Researcher: The target is a DUF192 domain-containing protein from Paenibacillus.

Target sequence: MKLIIQESGKLLGDNIECAYTFYRRLKGLMGKTSLPDGYGLHIQPCKAVHTFGMKMDIDVLHLDGKRVVVGIEHRLPPRSAGTAFKGTSSVVELPAGTLAAADVKPGQLVILEHESPRTTAHRRSTPTFP

Starting minibinder: QELYPEYYDGETLEKAVEEFKKKGHTLLEEDKENEVYIFESPEKDRLYLVAPAKFKDKDGNEKEGVVIIYQNKN

Co-folded model of the target and the binder:
């Protein structure tokens, strides 16, 4: 998936993975030592993050239920519990510096965009029987 | 879902991990390099992250011990 700021058109990442299950939400980015450019992890539902088990700083984008930015954490260091913001429904964990480079501000709307919606929803993966 | 960190002064990672096992928690993840463990409660309604931590006490003194972060299933 791609993560885009609607107002500026700026791309925050083009390889956004999802952490929506009970285990994945707690694990987050544990065990990673670096994040590639364009990578991000959308964690939903989520109120706050941690960086235990990580060896690099991250940026954290806090979104409400309508995907409006309600909080920003720049360069959250390893071995930390992050900050809670009023209205947070999900977060996106991003490489450190991503949010500053895009000048992300509270109140902006983000878009999570599928790369190929036409390839799976409309294709027959099994033969049609007469 | 909220994460609830609790800090334990003077506790060692090894002792905390052994206590979780003794109380019937299931070890789901062991990352020895990063010193992080994830346990599931016996009731399967909570996950716990256990890791070494540095934190400040009420008087501002730096302490070392263990953080336990839990997440309720619902």
């Amino acid at each position: 998936m791609k993560l885009i700021i609607q107002e500026s058109g700026k791309l925050l990442g083009d390889n956004i993975e999802c952490a929506y299950t009970f285990y994945r939400r707690l694990k987050g980015l544990m065990g990673k030592t670096s994040l590639p450019d364009g990578y991000g992890l959308h964690i939903q539902p989520c109120k706050a993050v941690h960086t235990f088990g990580m060896k690099m700083d991250i940026d954290v984008l806090h979104l409400d239920g309508k995907r409006v930015v309600v909080g920003i954490e720049h360069r959250l260091p390893p071995r930390s519990a992050g900050t809670a913001f009023k209205g947070t429904s999900s977060v996106v964990e991003l490489p450190a510096g991503t949010l500053a480079a895009a000048d992300v501000k509270p109140g902006q709307l983000v878009i999570l965009e599928h790369e190929s919606p036409r390839t799976t929803a409309h294709r027959r993966s099994t033969p049609t029987f007469p | 879902q909220e994460l609830y960190p609790e800090y334990y002064d003077g506790e060692t990672l090894e002792k905390a991990v052994e206590e979780f096992k003794k109380k019937g928690h299931t070890l789901l993840e062991e990352d020895k390099e990063n010193e992080v463990y994830i346990f599931e409660s016996p009731e399967k309604d909570r996950l716990y992250l256990v890791a070494p931590a540095k934190f400040k006490d009420k008087d501002g003194n730096e302490k070392e011990g263990v953080v336990i972060i839990y997440q309720n299933k619902n």

Modeller: Every structure and binding outcome here comes from computation rather than experiment.

Researcher: If the binder carries Glu64Thr, does binding get stronger?

Modeller: No, predicted binding stays about the same. Neither side chain at this strand position steadily touches the target. The starting design stays.

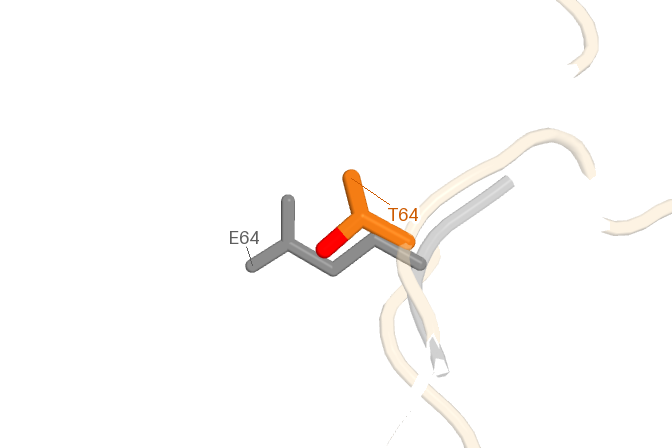
Glu64Thr, old side chain gray and new orange, with no target residue (blue elsewhere) near enough to draw. Throughout, dashed lines are the polar contacts of just the one model drawn; the text counts only contacts that most of the models share.

Researcher: Does Tyr7Trp/Ile38Leu/Ile69Leu/Gln71Met bring stronger binding?

Modeller: No, predicted binding weakens. Among these strand positions, Ile38 normally lies against target Tyr23, Leu26, Lys27 and Met30, and Ile69 against target His50 and Phe52. Leucine's different branching may fit poorly, but the variant cannot be placed reliably, and no replacement is isolated.

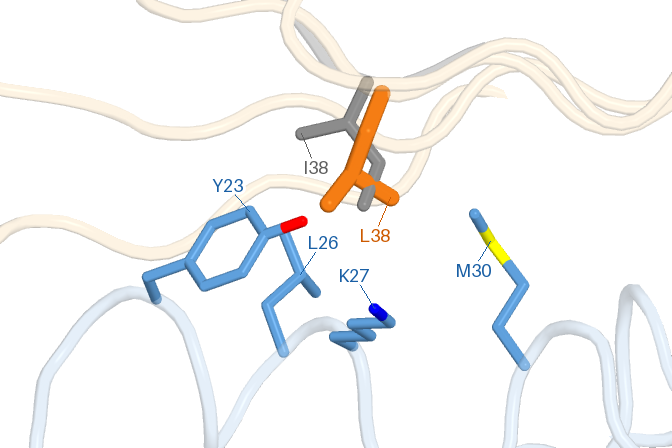
Ile38Leu beside target Tyr23, Leu26, Lys27 and Met30.

Researcher: How does Glu18Lys compare with the best design so far?

Modeller: It is predicted to bind about equally. This charge reversal sits on a helix, without lasting target contact before or after.

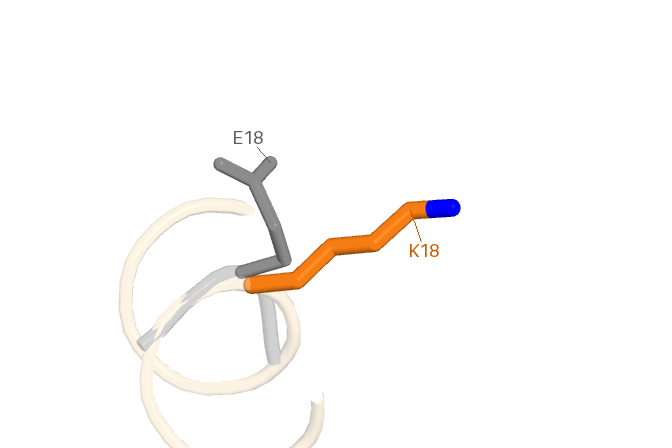
Glu18Lys, with no target residue near enough to draw.

Researcher: Would Gln1Pro/Arg46Val strengthen binding?

Modeller: No, modelled binding hardly changes. The binder's first residue gives up a backbone hydrogen bond to target Lys47, while binder Gln71 gains one to target Phe22's backbone, perhaps compensating. Strand position 46 only grazes that phenylalanine either way.

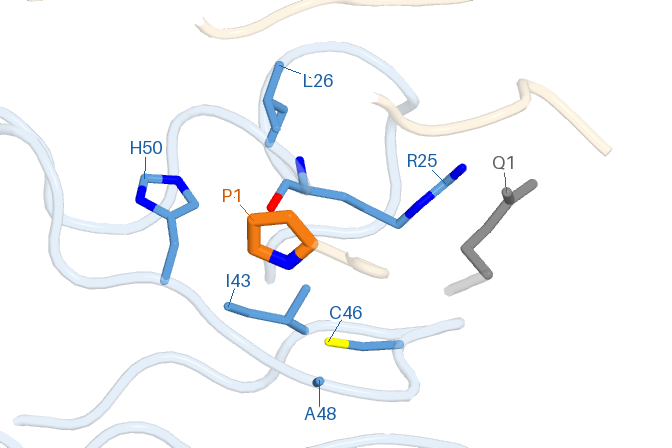
Gln1Pro, with the old binder overlaid on the new pose, near target Arg25, Cys46 and Ala48.

Researcher: Does Leu28Ala/Arg46Tyr/Leu47Ala/Gln71Thr improve binding?

Modeller: No, predicted binding roughly matches the start. On the binder's strands, Ala28 still meets target Tyr23, and Ala47 and Thr71 meet target Phe22. Position 47 loses target Tyr23 and Leu26, so that packing appears dispensable in this combination.

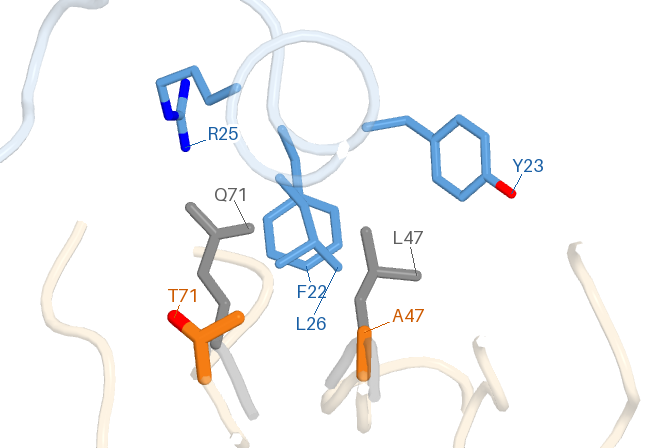
Leu47Ala/Gln71Thr beside target Phe22, Tyr23, Arg25 and Leu26.

Researcher: How does Pro52Ala compare?

Modeller: It is predicted to bind more tightly and becomes the best design so far. Proline's backbone at this strand position hydrogen-bonds to target Arg79, whereas alanine merely brushes target Phe52 and Arg79. The contacts don't explain the gain; alanine may suit the strand better.

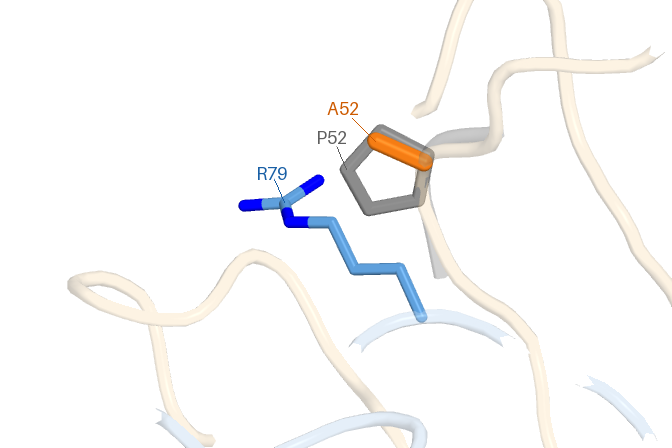
Pro52Ala beside target Arg79.

Researcher: If that design carries Val67Ile/Lys73Leu, does binding strengthen?

Modeller: No, it is expected to weaken. Strand position 67 keeps target Phe52, and loop position 73 keeps target Phe22. Binder Leu3 loses target Ala48, while binder Glu2 gains a salt bridge to target Lys47. These mixed changes leave the cause unclear.

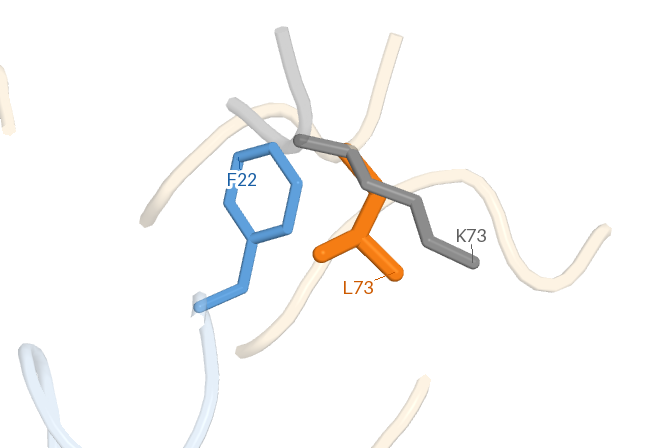
Lys73Leu beside target Phe22.

Researcher: Does Pro5Phe/Gln71Ile bring stronger binding?

Modeller: Yes, stronger binding is predicted, and both strand replacements carry forward. Where proline skims target Ala81, phenylalanine rests against it and target His50. Ile71 keeps target Phe22 and adds target Leu26. Broader nonpolar packing plausibly helps, though the credit cannot be divided.

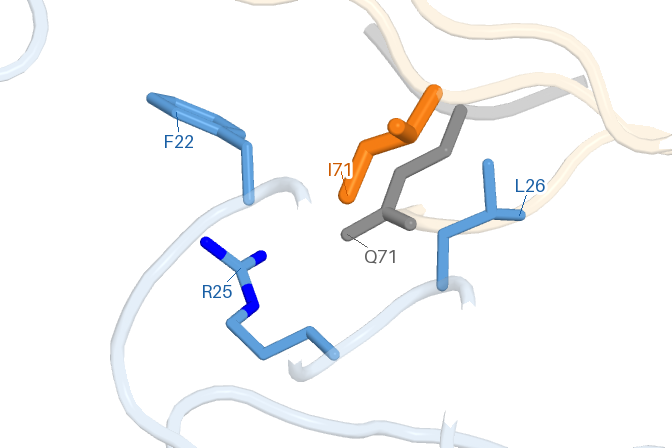
Gln71Ile beside target Phe22, Arg25 and Leu26.

Researcher: How does Leu3Arg/Ile38Val/Leu47Tyr/Ile69Tyr fare?

Modeller: Predicted binding is far weaker. The original loop and strand residues cover a largely hydrophobic target surface, including Phe22, Tyr23, Leu26 and Phe52. Added charge and bulky rings may disrupt that fit, but no dependable bound structure emerges.

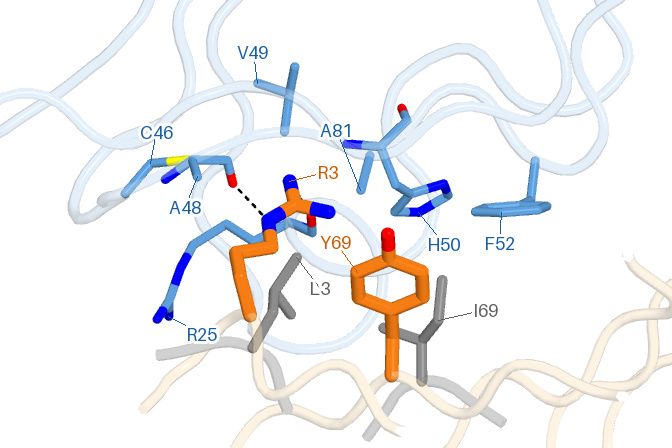
Leu3Arg/Ile69Tyr near target Arg25, Val49, His50 and Phe52.

Researcher: Would Leu47Ser/Ile69Leu tighten binding?

Modeller: No, modelled binding drops sharply, and the binder's placement is uncertain. On the strands, Leu47 normally covers target Phe22 and Tyr23, and Ile69 covers target Leu26, His50 and Phe52. An earlier variant tolerates Ala47, so serine's polarity or leucine's shape may matter more than lost bulk.

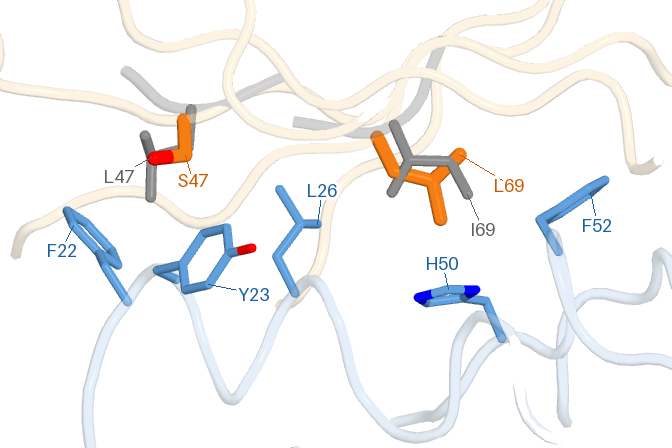
Leu47Ser/Ile69Leu beside target Phe22, Tyr23, Leu26, His50 and Phe52.

Researcher: Does Gln1Asn/Tyr4Lys/Asn72Asp/Lys73Met improve binding?

Modeller: Yes, predicted binding is far stronger, making this the best design so far. In the loops, Asn1 gains a hydrogen bond involving backbone with target Arg25, and Met73 replaces a charged side chain against target Phe22, plausibly suiting that ring. Lys4 makes no lasting contact, and Asp72 only grazes the same ring. Individual contributions remain unresolved.

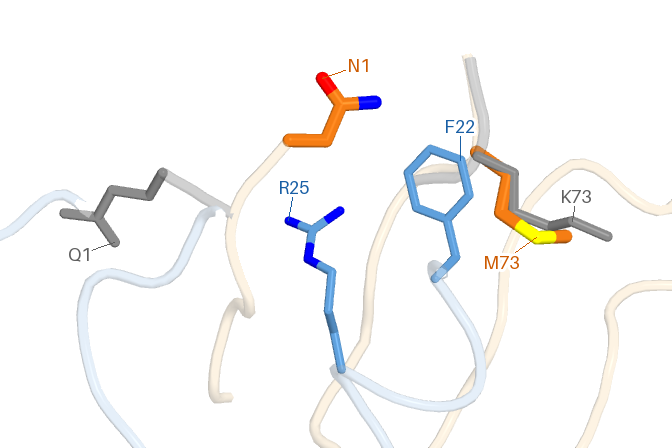
Gln1Asn/Lys73Met, with the old binder overlaid on the new pose, beside target Phe22 and Arg25.

Researcher: How does Val67Ile/Met73Ile compare?

Modeller: It is predicted to bind more weakly. The positions keep target Phe52 and Phe22 respectively, but binder Phe5 loses target His50. Both variants containing Ile67 fall back, suggesting limited room there, although both also change position 73.

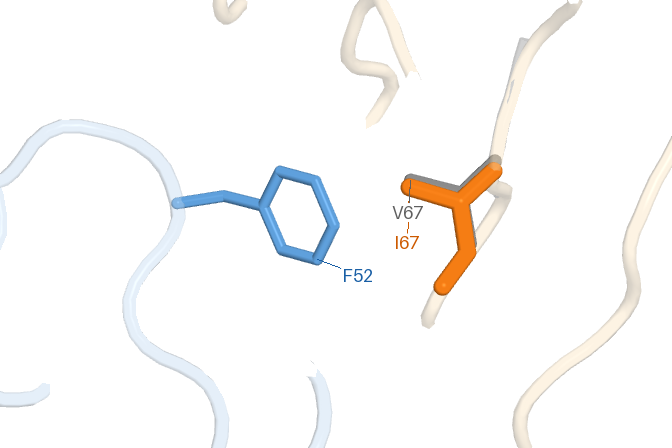
Val67Ile beside target Phe52.

Researcher: Would Leu3Ala/Glu29Arg/Ile69Leu/Ile71Met strengthen binding?

Modeller: No, computed binding weakens greatly, without a trustworthy bound arrangement. Strand residue Glu29 normally hydrogen-bonds to target Tyr23 and forms a salt bridge with target Lys27. Arginine could repel that lysine, while the other replacements may disturb hydrophobic packing.

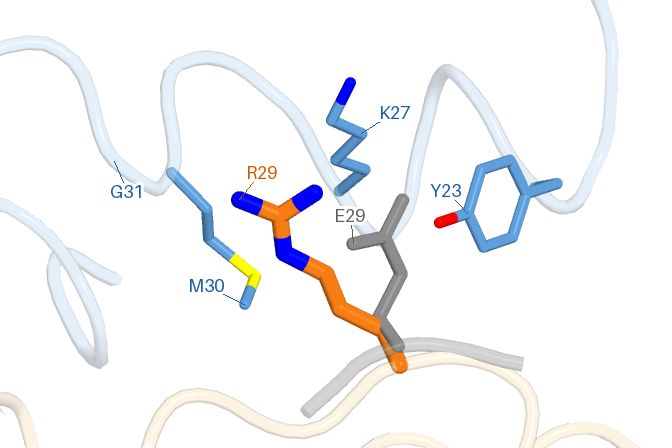
Glu29Arg beside target Tyr23, Lys27, Met30 and Gly31.

Researcher: Does Glu29Pro alone bring stronger binding?

Modeller: No, predicted binding is much weaker. Proline loses glutamate's contacts, and binder Glu33 and Asn34 let go of target Lys55. Lost charge pairing probably contributes, and proline, lacking a backbone hydrogen-bond donor, may also distort the strand.

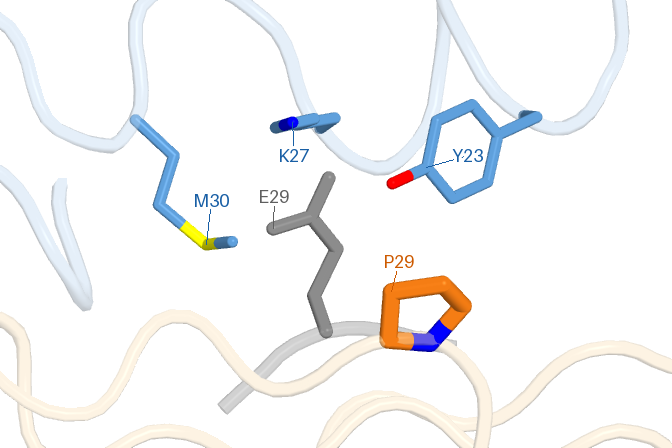
Glu29Pro beside target Tyr23, Lys27 and Met30.

Researcher: How does Phe5Ala fare?

Modeller: It is expected to bind more weakly. Alanine no longer reaches target His50 or Ala81, and binder Ala53 loses target Phe52. This isolated replacement suggests that the ring provides useful packing.

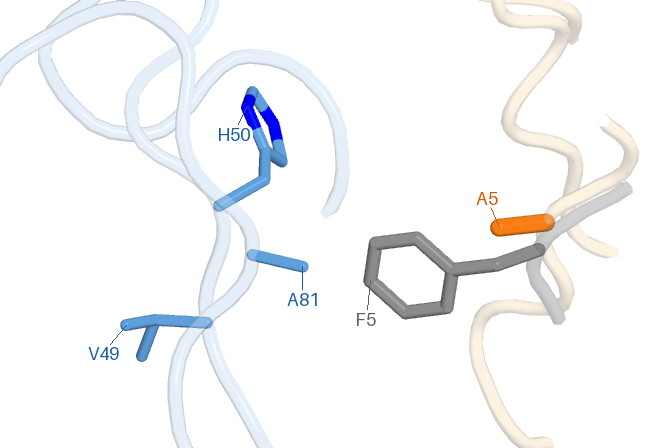
Phe5Ala beside target Val49, His50 and Ala81.

Researcher: If the binder carries Glu2Trp/Leu49Lys, does binding tighten?

Modeller: No, it is predicted to weaken. Loop residue Trp2 extends packing from target Lys47 to Pro45 and Cys46. Strand residue Lys49 keeps target Leu26 and hydrogen-bonds to the backbone of target Leu26 and Lys27. However, binder Glu33 loses its salt bridge to target Lys55, and burying lysine's charge may cost more than the new contacts repay.

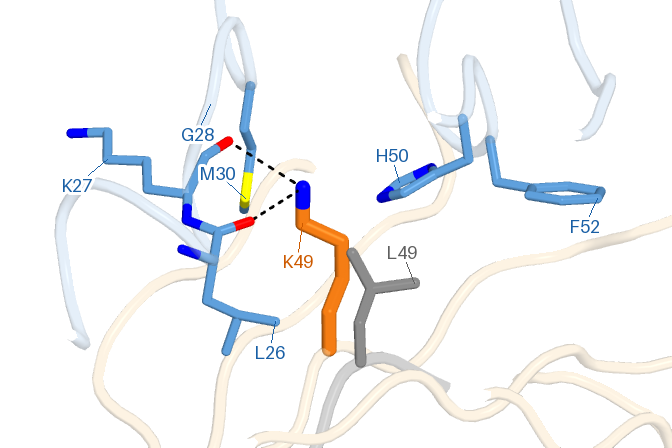
Leu49Lys near target Leu26, Lys27 and His50.

Researcher: Does Val36Leu/Ile71Arg improve binding?

Modeller: No, modelled binding falls steeply. On the strands, Leu36 keeps target Met30 but loses target Gly53, while Arg71 still meets target Phe22 but approaches target Arg25, suggesting charge repulsion. Binder Asn1 also loses its hydrogen bond to that target arginine. Either replacement could contribute.

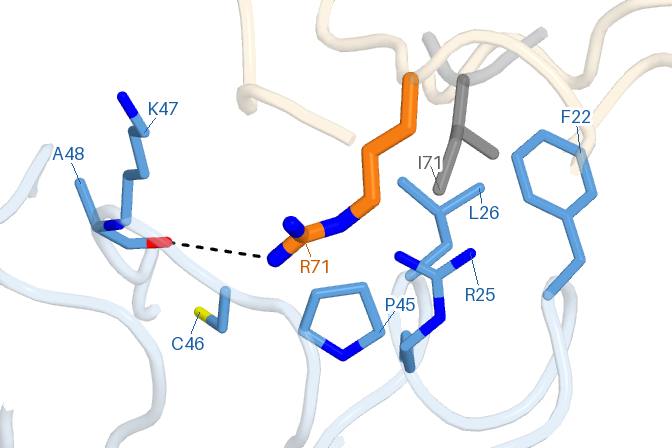
Ile71Arg near target Phe22, Arg25 and Leu26.

Researcher: How does Glu2Asp/Phe5Ala/Ile38Phe/Leu47His compare?

Modeller: Predicted binding is far weaker, and the new contacts are uncertain. Phe5Ala is unfavorable alone, and rings at binder positions 38 and 47 may crowd the target helix around Tyr23, where the original side chains fit.

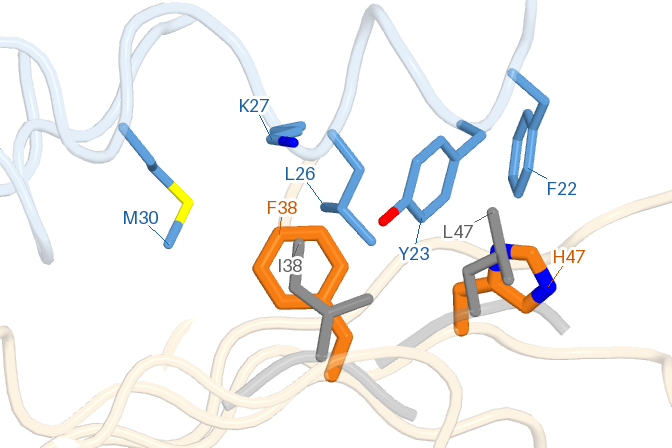
Ile38Phe/Leu47His beside target Phe22, Tyr23, Leu26, Lys27 and Met30.

Researcher: Would Asn1Arg/Phe5Arg strengthen binding?

Modeller: No, it is predicted to weaken greatly. Arg1 retains the hydrogen bond to target Arg25, while Arg5 keeps target Ala81 but loses target His50. Losing the ring and adding positive charge near a basic surface may both hurt.

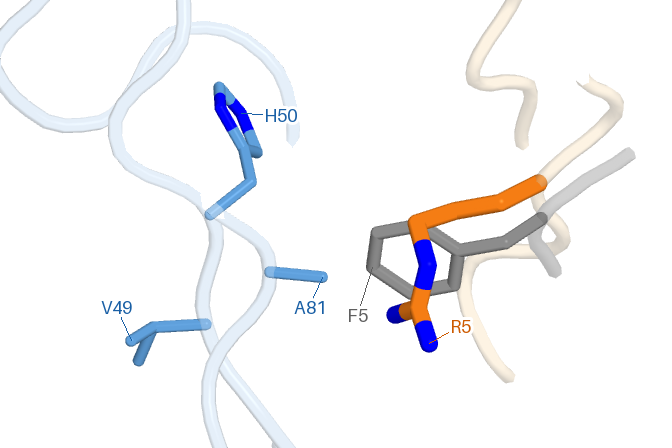
Phe5Arg beside target Val49, His50 and Ala81.

Researcher: Which design is best overall?

Modeller: The one carrying Gln1Asn/Tyr4Lys/Pro5Phe/Pro52Ala/Gln71Ile/Asn72Asp/Lys73Met. It is predicted to bind far better than the start, with a confidently modelled interface.

Final sequence: NELKFEYYDGETLEKAVEEFKKKGHTLLEEDKENEVYIFESPEKDRLYLVAAAKFKDKDGNEKEGVVIIYIDMN

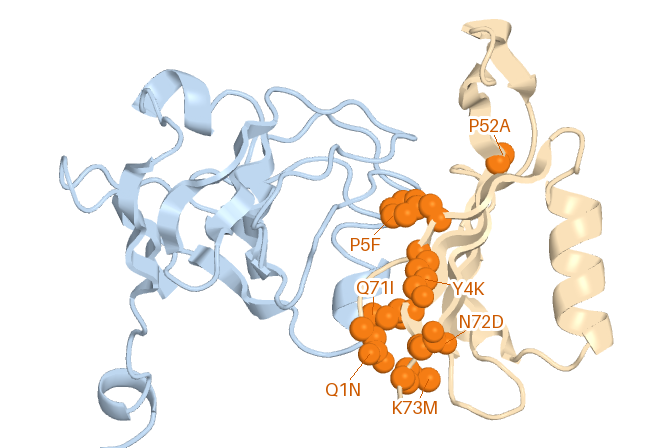
The final complex, target pale blue and binder pale orange, with side chains that differ from the start as orange spheres.

Researcher: What does this target want from a binder?

Modeller: The predictions favor a nonpolar face covering target Phe22, Tyr23, Leu26, Met30, His50 and Phe52. Binder Val36, Ile38, Leu47, Leu49, Val67, Ile69 and Ile71 supply it, flanked by an aromatic ring at position 5 and methionine at 73. Alanine is preferred to proline at binder position 52. Around that face, binder Glu29, Glu33 and Glu35 pair with target Lys27, Lys55 and Arg79 respectively, and binder Asn1 hydrogen-bonds to target Arg25.

They disfavor removing the binder's Phe5 ring or putting proline at 29. With less certainty, because the replacements come in groups, they also disfavor positive charge at binder positions 3, 5, 29, 49 and 71, and reshaping Ile38, Val67 or Ile69, even conservatively.